The target was a DUF2188 domain-containing protein from Alphaproteobacteria.

Target sequence: MDGSPTKSRYYVVYDDGAWMIQCDGENSEPYMYRNDAFRDAVALAHLDGRNGRLADVIVQSEDDLFRPGWDSTRDSYPPPLVPEH

Starting nanobody, numbered sequentially along the chain: QVQLVESGGGLVQAGGSLRLSCAASGRTSRIKAMGWFRQAPGKEREIVGAISLSDGSTYYADSVRGRVTISRDYAQNTVYLQMNSLKPEDTAVYYCAALREVLGRILIDAGMALYWGQGTQVTVSS

Here is the predicted structure of the unmutated complex.
Amino acid sequence: MDGSPTKSRYYVVYDDGAWMIQCDGENSEPYMYRNDAFRDAVALAHLDGRNGRLADVIVQSEDDLFRPGWDSTRDSYPPPLVPEH
Amino acid sequence: QVQLVESGGGLVQAGGSLRLSCAASGRTSRIKAMGWFRQAPGKEREIVGAISLSDGSTYYADSVRGRVTISRDYAQNTVYLQMNSLKPEDTAVYYCAALREVLGRILIDAGMALYWGQGTQVTVSS
């Protein structure tokens, strides 16, 4: 049991033919495009940041490895590039 | 397509109350949340509060907490913003917005809103 300040971590994952956001064992509805899931995940993480919680977004790459995509302590909101689609 | 129409704006004295309404029409079945935003002259549009249409939970911005209440009327596809103890700082154009809900959370960023109403002016005299 770890009482450390909880960092909210949102995973943008590809599973069963669709992209989704995973957080604390819960899955979002499916997304057709990774960038749409990413945008929503960042919005959720940003809301956590406004409430004083640390939060980040971790994104599954084409090589199936997970990489940092956005972090409430480091990155601006909204993210500087707007994806197409 | 969804259309949102605000009403209830006007001039009111400081300390007074006002109730705004937002009627939604069109293909509203996919809208999971509704919110109220406001924009004062020279300022960015900011969240006032929001309500989940799935479970009725609400969010209120700190600047208005305790002075506003958002409610809904299922029968008329209408969301209300009751504002009390109004201050001159509350003077703004108030906008209704249709919002997304993801992982049980309302996305309250204005850039994420799906649809906007035309706005209704609220002016609070000192």

All structures and effects on binding described here were predicted by computation, and none was measured.

The first step changed Gly111 to Tyr and Met112 to Ser in the binder's CDR3 loop. Gly111 had no lasting contact, while Met112 lay against the target's Arg39, Asp40 and Ala43. The modelled interface improved. Tyr111 now rested on target Pro78, and Ser112 only grazed target Ala43 and Tyr77. Aromatic rings pair well with proline, which may have outweighed the lost methionine packing, though this step could not separate the swaps. Both entered the template, the best design so far and the basis for the next step.

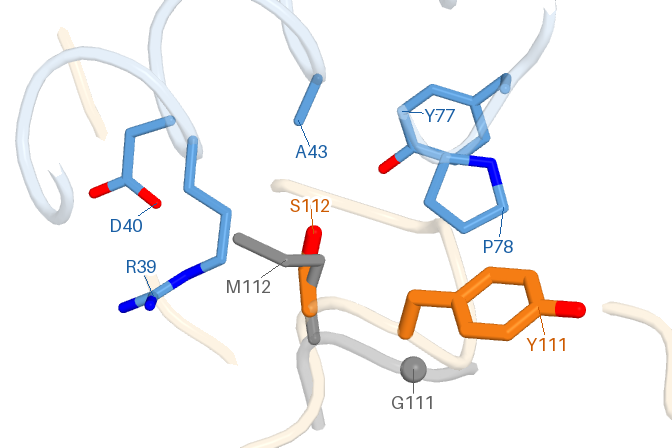
Gly111 to Tyr and Met112 to Ser, with old side chains in gray, new ones in orange, and target Arg39, Asp40, Ala43, Tyr77 and Pro78 in blue. In every panel, a dashed line is a polar contact in that particular model; the text follows the consensus of the predictions, so the two can differ.

Next came Ala110 to Glu, at a CDR3 position with no regular partner on the target. The swap was predicted to be helpful and joined the template. Glutamate found no partner either, so the contacts did not explain the gain.

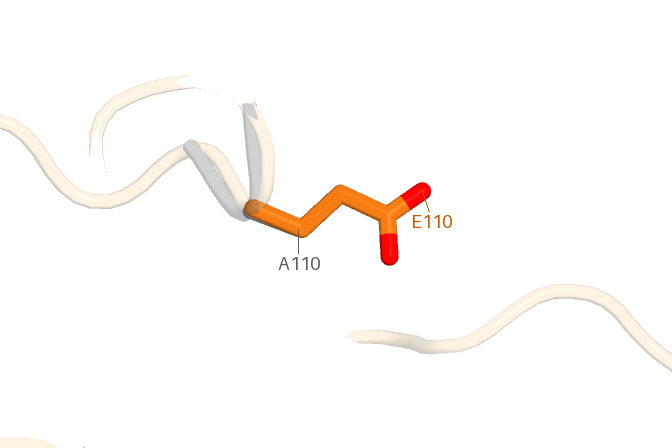
Ala110 to Glu, with no target residue near enough to draw.

The third step paired Leu103 to Met with Leu107 to Asn, both in CDR3. Leu103 had touched target Tyr10, Glu26, Asn27, Ser28 and Leu44, and Leu107 had sat on a target helix at Asp40, Ala43 and Leu44. The modelled interface deteriorated sharply, and the pair was dropped. Met103 traded Tyr10 and Leu44 for target Ile21, Gln22 and Cys23, while Asn107 hydrogen-bonded to Asp40 in place of the old packing. Binder Tyr59 and Arg100 gained polar contacts with target Arg50 and Glu29, respectively, but binder Val102, Asp109 and Tyr111 lost packing. The new polar links apparently could not make up for the disturbed nonpolar fit.

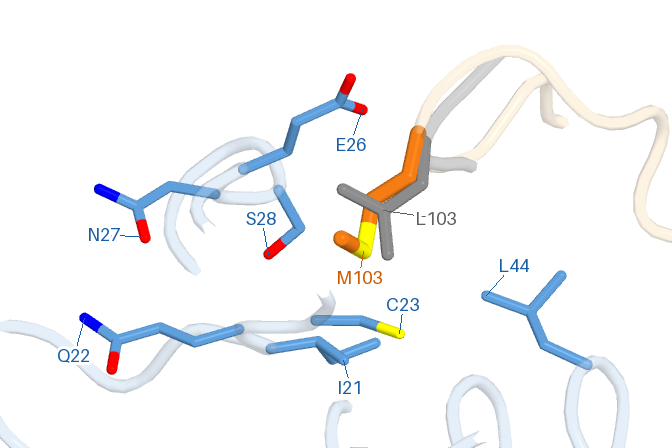
Leu103 to Met, with target Ile21, Gln22, Cys23, Glu26, Asn27, Ser28 and Leu44.

Ile108 to Leu altered a CDR3 residue that leaned on target Leu47, further along that helix. This was predicted to be harmful, so isoleucine stayed. Leucine still reached Leu47, leaving no lost contact to blame. Perhaps isoleucine's branch near the backbone suited the local shape better.

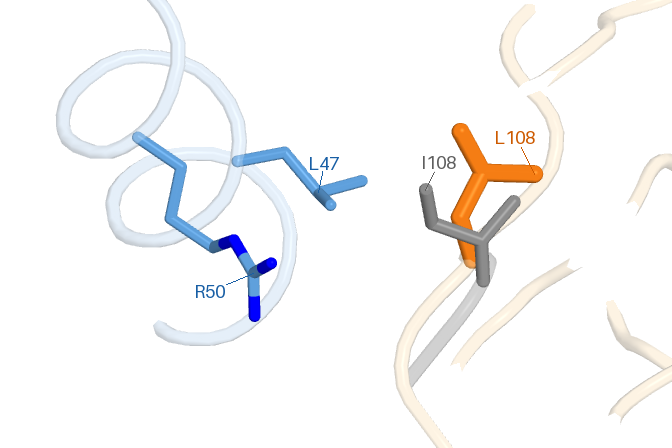
Ile108 to Leu, beside target Leu47 and Arg50.

The fifth step combined Arg100 to Gly with Ile106 to Ser in CDR3. Arg100 had formed a salt bridge with target Asp40, and Ile106 had just brushed target Leu47. Together the swaps were predicted to be very harmful, and neither was kept. The binder could no longer be placed reliably on the target. Losing the bridge or loosening the loop could have been responsible, but neither swap could be singled out.

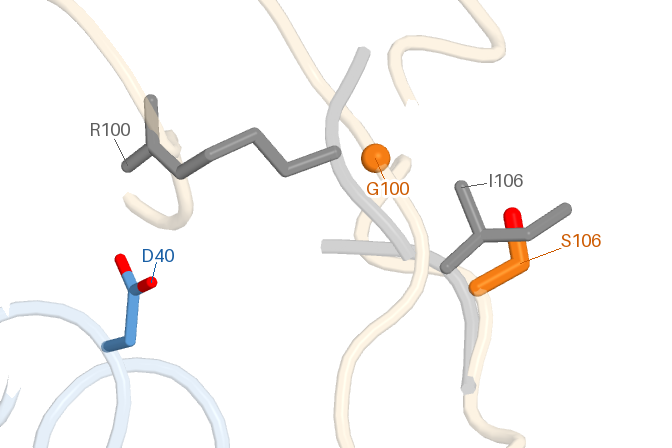
Arg100 to Gly and Ile106 to Ser, with target Asp40.

Leu114 to Asp put a charge near the end of CDR3, where leucine had made no persistent contact. The modelled interface improved, and the template took up the swap. Aspartate also stayed clear of the target. The only new feature was that binder Arg105 lay close to target Arg53, a pairing of like charges that hardly explained the benefit.

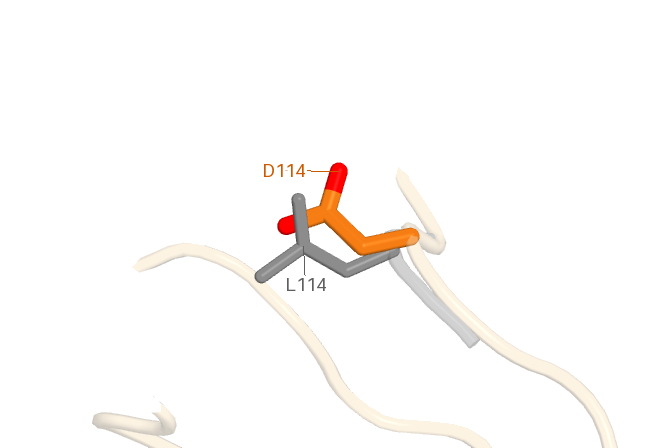
Leu114 to Asp, with no target residue within drawing range.

The seventh step changed Arg30 to Ser in CDR1 and returned Tyr111 to Gly. Arg30 had no stable contact, whereas Tyr111 lay on target Pro78. The modelled interface deteriorated, and the template stood. Neither new residue engaged the target, although binder Asp109 gained a salt bridge to target Arg50 and binder Arg105 no longer crowded target Arg53. Losing the ring against proline seemed the likeliest cause, but an indirect effect of Ser30 remained possible.

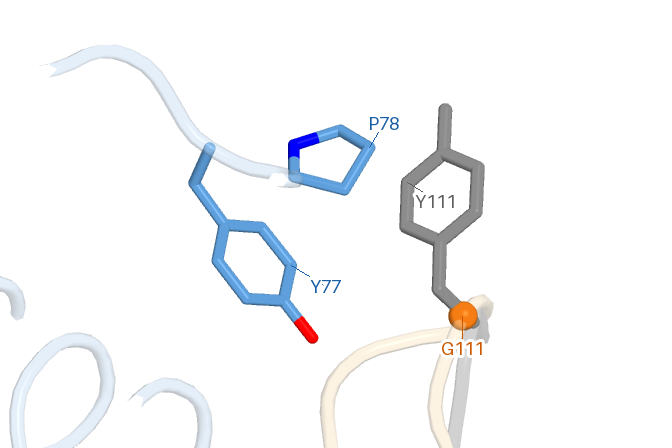
Tyr111 to Gly, with target Tyr77 and Pro78.

Arg105 to Tyr came next, in the middle of CDR3. Besides sitting near Arg53 on the target, the arginine had hydrogen-bonded to Tyr10, lain along Leu44 and formed a salt bridge with Asp48. Predicted to be strongly harmful, the swap was discarded. Tyr105 retained only the Leu44 contact, suggesting that the hydrogen bond and salt bridge were worth much more than relief from the neighbouring positive charge.

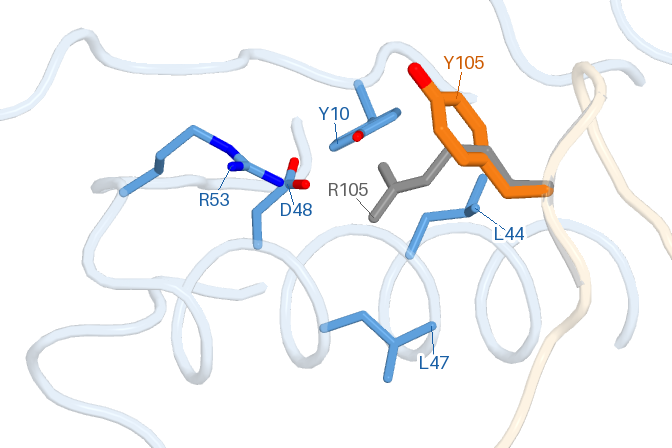
Arg105 to Tyr, among target Tyr10, Leu44, Leu47, Asp48 and Arg53.

In the ninth step, Ile106 to Tyr replaced the binder residue that skimmed target Leu47. The modelled interface deteriorated badly, and isoleucine was retained. Tyrosine touched Leu47 just as lightly, while binder Arg100 stopped packing against target Asp40 and binder Arg105 was no longer near target Arg53. These remote changes hinted that the bulky ring disturbed the loop, though the contacts alone did not explain so large a loss.

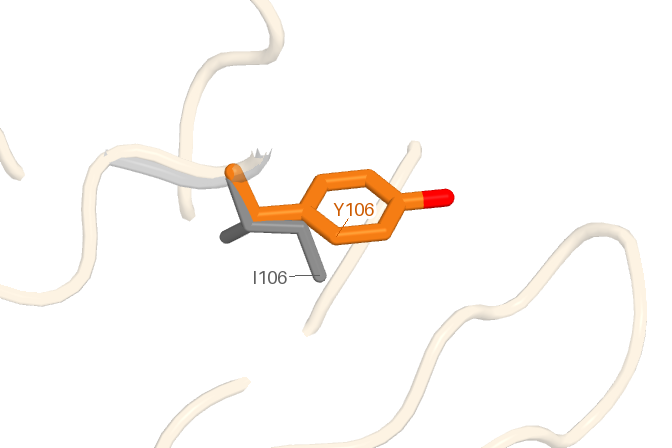
Ile106 to Tyr, with no target residue close enough to show.

Arg105 to Trp was then tried with Tyr111 to Ile. On the target, the arginine had engaged Tyr10, Leu44 and Asp48, and the tyrosine had covered Pro78. The combination was predicted to be very harmful and was set aside. No dependable model of the complex emerged. Tryptophan could not have supplied the salt bridge, and removing the ring at 111 may have added to the cost.

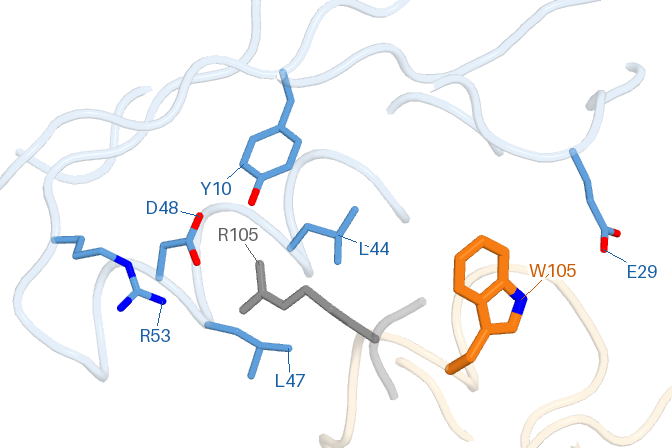
Arg105 to Trp, laid onto the template's pose, with target Tyr10, Glu29, Leu44, Leu47, Asp48 and Arg53.

The eleventh step was Asp109 to Ile, at a CDR3 residue that both hydrogen-bonded to and rested against target Tyr77. The modelled interface deteriorated, so the template kept aspartate. Isoleucine touched target Ala43 and Leu47 as well as Tyr77, but the hydrogen bond was gone. The extra nonpolar contact was apparently a poor exchange for it.

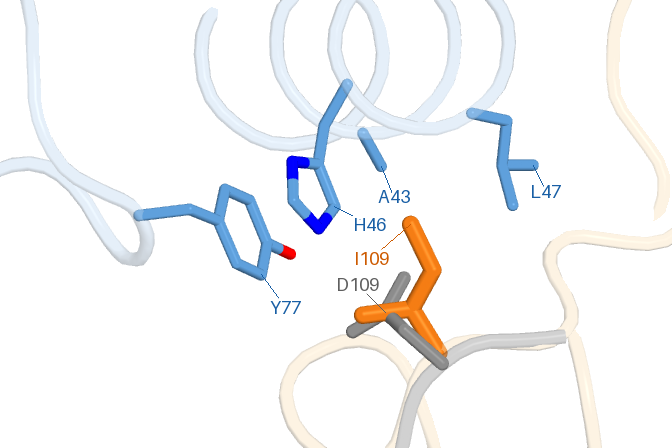
Asp109 to Ile, with target Ala43, His46, Leu47 and Tyr77.

Lys32 to Arg in CDR1 came together with Ile106 to Trp in CDR3. The lysine had formed a salt bridge with target Glu29, and the isoleucine had lightly touched target Leu47. A large deterioration of the modelled interface ruled the pair out. Arg32 preserved the bridge and Trp106 still only grazed Leu47, but binder Arg100 again lost its packing against target Asp40. The resemblance to Tyr106 pointed to the large ring, without clearing Arg32.

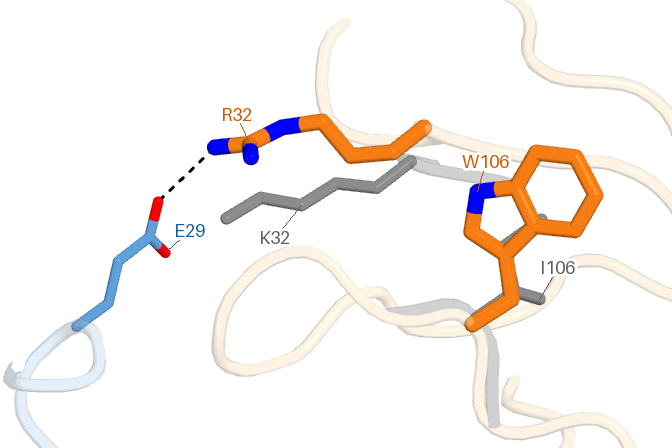
Lys32 to Arg and Ile106 to Trp, with target Glu29.

Asp109 to Glu lengthened the binder side chain that hydrogen-bonded to target Tyr77. It was predicted to be harmful and was not adopted. Glutamate still lay against Tyr77, but now hydrogen-bonded to target His46 and formed a salt bridge with target Arg50, while binder Tyr111 picked up target Arg39. As with isoleucine, new contacts came with the loss of the Tyr77 hydrogen bond, suggesting that this particular bond mattered.

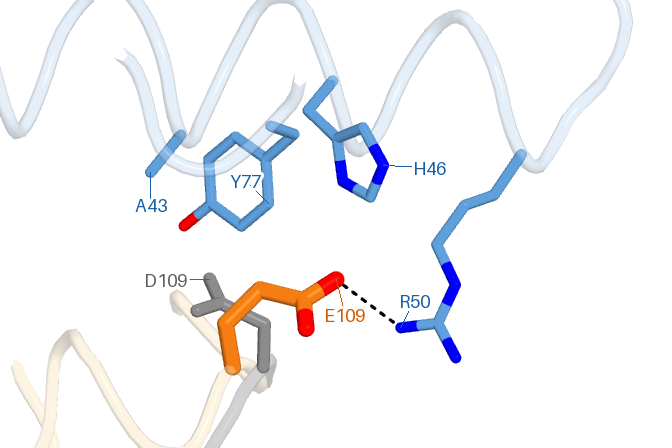
Asp109 to Glu, with target Ala43, His46, Arg50 and Tyr77.

The fourteenth step changed the binder's Leu103 to Ile and Leu107 to Tyr. In this template Leu103 nestled among target Tyr10, Ile21, Glu26, Asn27, Ser28 and Leu44, and Leu107 covered target Asp40, Ala43 and Leu44. The pair was predicted to be severely harmful and went no further. The binding arrangement was too uncertain to read contacts from. Tyrosine may have been too large against the helix, with altered branching at 103 compounding the problem.

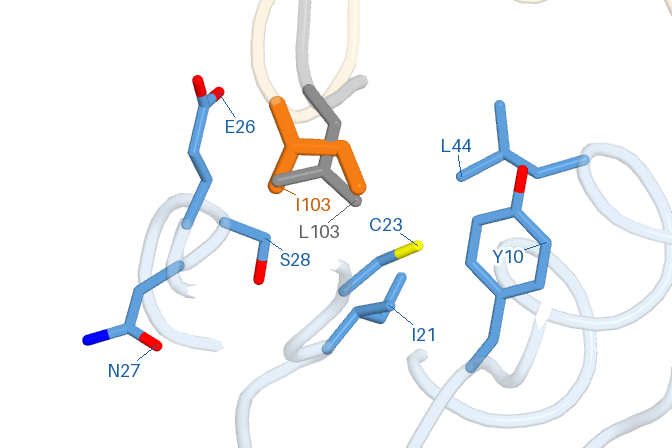
Leu103 to Ile, with target Tyr10, Ile21, Cys23, Glu26, Asn27, Ser28 and Leu44.

Leu103 to Ile was then made alone, in the same niche between the target's strands, loop and helix. The modelled interface deteriorated, though less steeply, and leucine stayed. Isoleucine held on to target Ile21, Glu26 and Ser28 but lost Tyr10, Asn27 and Leu44. Leucine's forked tip probably spanned the site better, and the comparison implied that Tyr107 had added damage in the previous step.

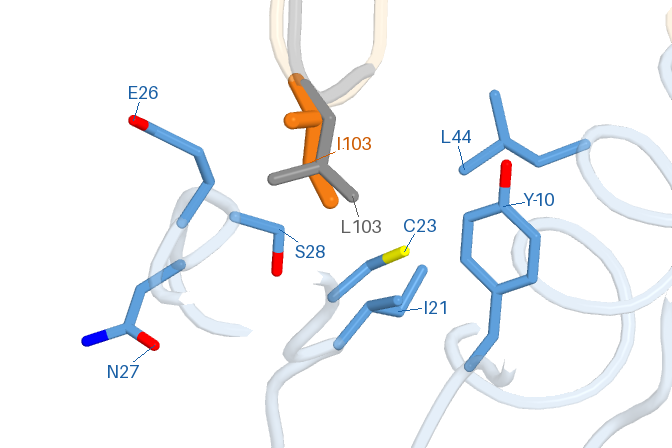
Leu103 to Ile, surrounded by target Tyr10, Ile21, Cys23, Glu26, Asn27, Ser28 and Leu44.

Leu107 to Ala shortened the binder side chain lying across target Asp40, Ala43 and Leu44. This swap was predicted to be highly harmful and was rejected. Alanine managed only a faint touch on Ala43, and binder Arg105 was no longer close to target Arg53. A methyl group was presumably too small to cover this face of the helix.

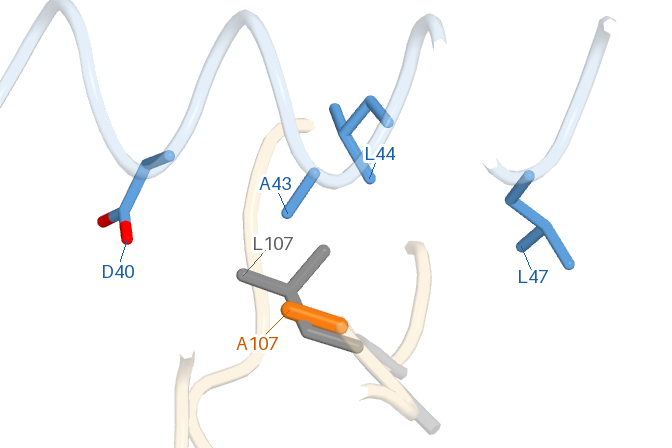
Leu107 to Ala, facing target Asp40, Ala43, Leu44 and Leu47.

The seventeenth step joined Arg105 to Tyr with Asp109 to Arg. The original arginine had contacted target Tyr10, Leu44 and Asp48, and the aspartate had bonded to target Tyr77. The modelled interface deteriorated greatly, leaving the template unchanged. The binder had no trustworthy placement. Tyr105 had already been very costly alone, so the share owed to Arg109 was unclear.

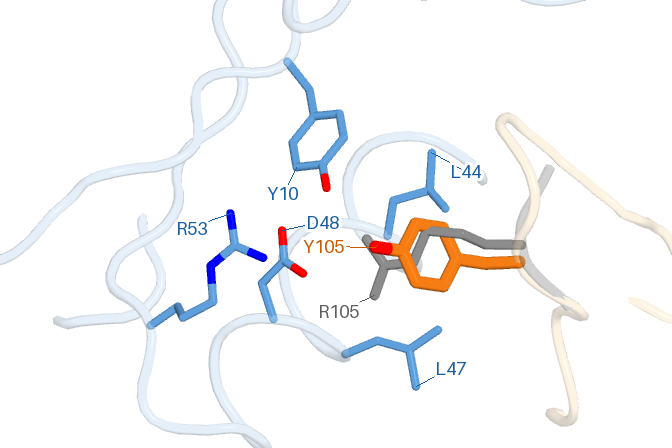
Arg105 to Tyr, with target Tyr10, Leu44, Leu47, Asp48 and Arg53.

Leu103 to Asp and Leu107 to Ile followed, replacing the binder leucines that lay by target Tyr10 and Ile21 and on the helix around Ala43, respectively. These swaps were predicted to be very harmful and were not carried forward. Again the complex could not be modelled with confidence. Aspartate would have brought negative charge into a partly nonpolar site beside target Glu26, a plausible penalty, although Ile107 was not tested separately.

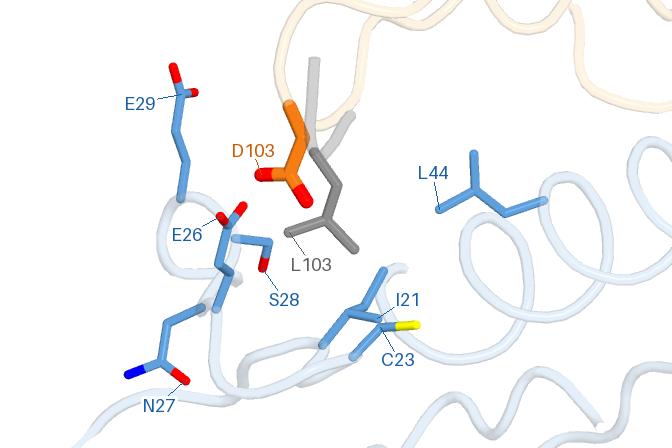
Leu103 to Asp, with target Ile21, Cys23, Glu26, Asn27, Ser28, Glu29 and Leu44.

Arg105 to Leu placed a purely nonpolar side chain where the binder had met target Tyr10, Leu44 and Asp48. The modelled interface deteriorated steeply, and arginine remained. Like tyrosine, leucine kept the Leu44 packing without the hydrogen bond or salt bridge, reinforcing the inference that arginine's charged head was what counted.

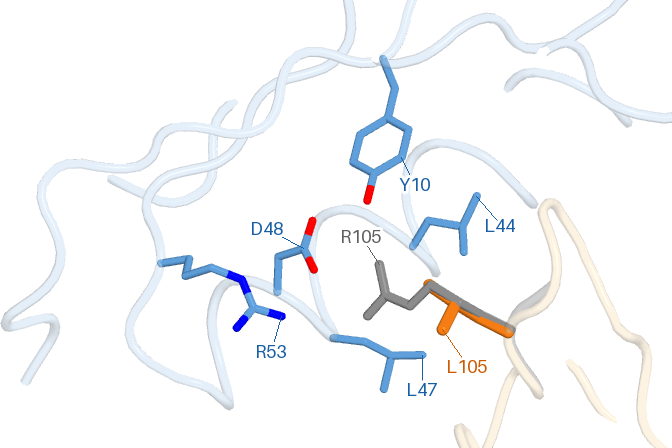
Arg105 to Leu, with target Tyr10, Leu44, Leu47, Asp48 and Arg53.

The best design overall was the template reached at the sixth step, carrying Ala110 to Glu, Gly111 to Tyr, Met112 to Ser and Leu114 to Asp. Its interface was modelled with confidence and predicted to be far better than the starting one.

Final sequence: QVQLVESGGGLVQAGGSLRLSCAASGRTSRIKAMGWFRQAPGKEREIVGAISLSDGSTYYADSVRGRVTISRDYAQNTVYLQMNSLKPEDTAVYYCAALREVLGRILIDEYSADYWGQGTQVTVSS

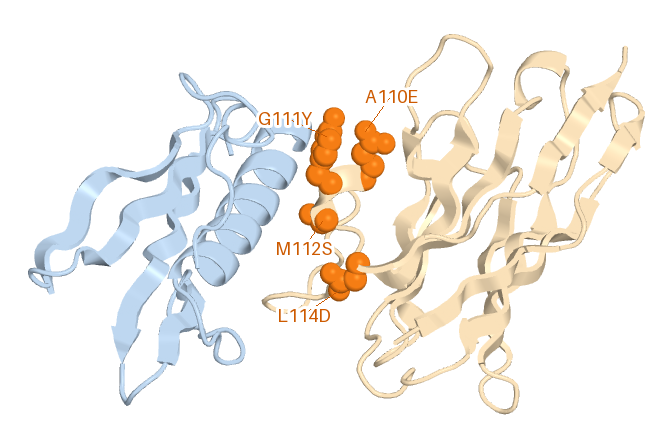
The whole final complex, with the target in pale blue, the binder in pale orange and the side chains that differ from the start as orange spheres.

Against this target, the predictions favored an interface carried by CDR3, with closely fitted aliphatic side chains. These were Leu103 in the niche by target Tyr10 and Ile21, Leu107 on the helix at Ala43 and Leu44, and Ile108 against target Leu47. Around them, the models preferred arginine at 105 to reach target Tyr10 and Asp48, and the short aspartate at 109 to hydrogen-bond with target Tyr77. A ring at 111 over target Pro78 also looked useful, though only paired swaps supported it. Binder Val102's packing and the salt bridges from Lys32 and Arg100 to target Glu29 and Asp40 were present but never tested alone. Acidic residues at 110 and 114 were favored without touching the target.

The predictions argued against shrinking or reshaping the fitted aliphatic residues, removing the charge at 105, putting a large aromatic at 106, or trading the Tyr77 hydrogen bond for additional contacts elsewhere.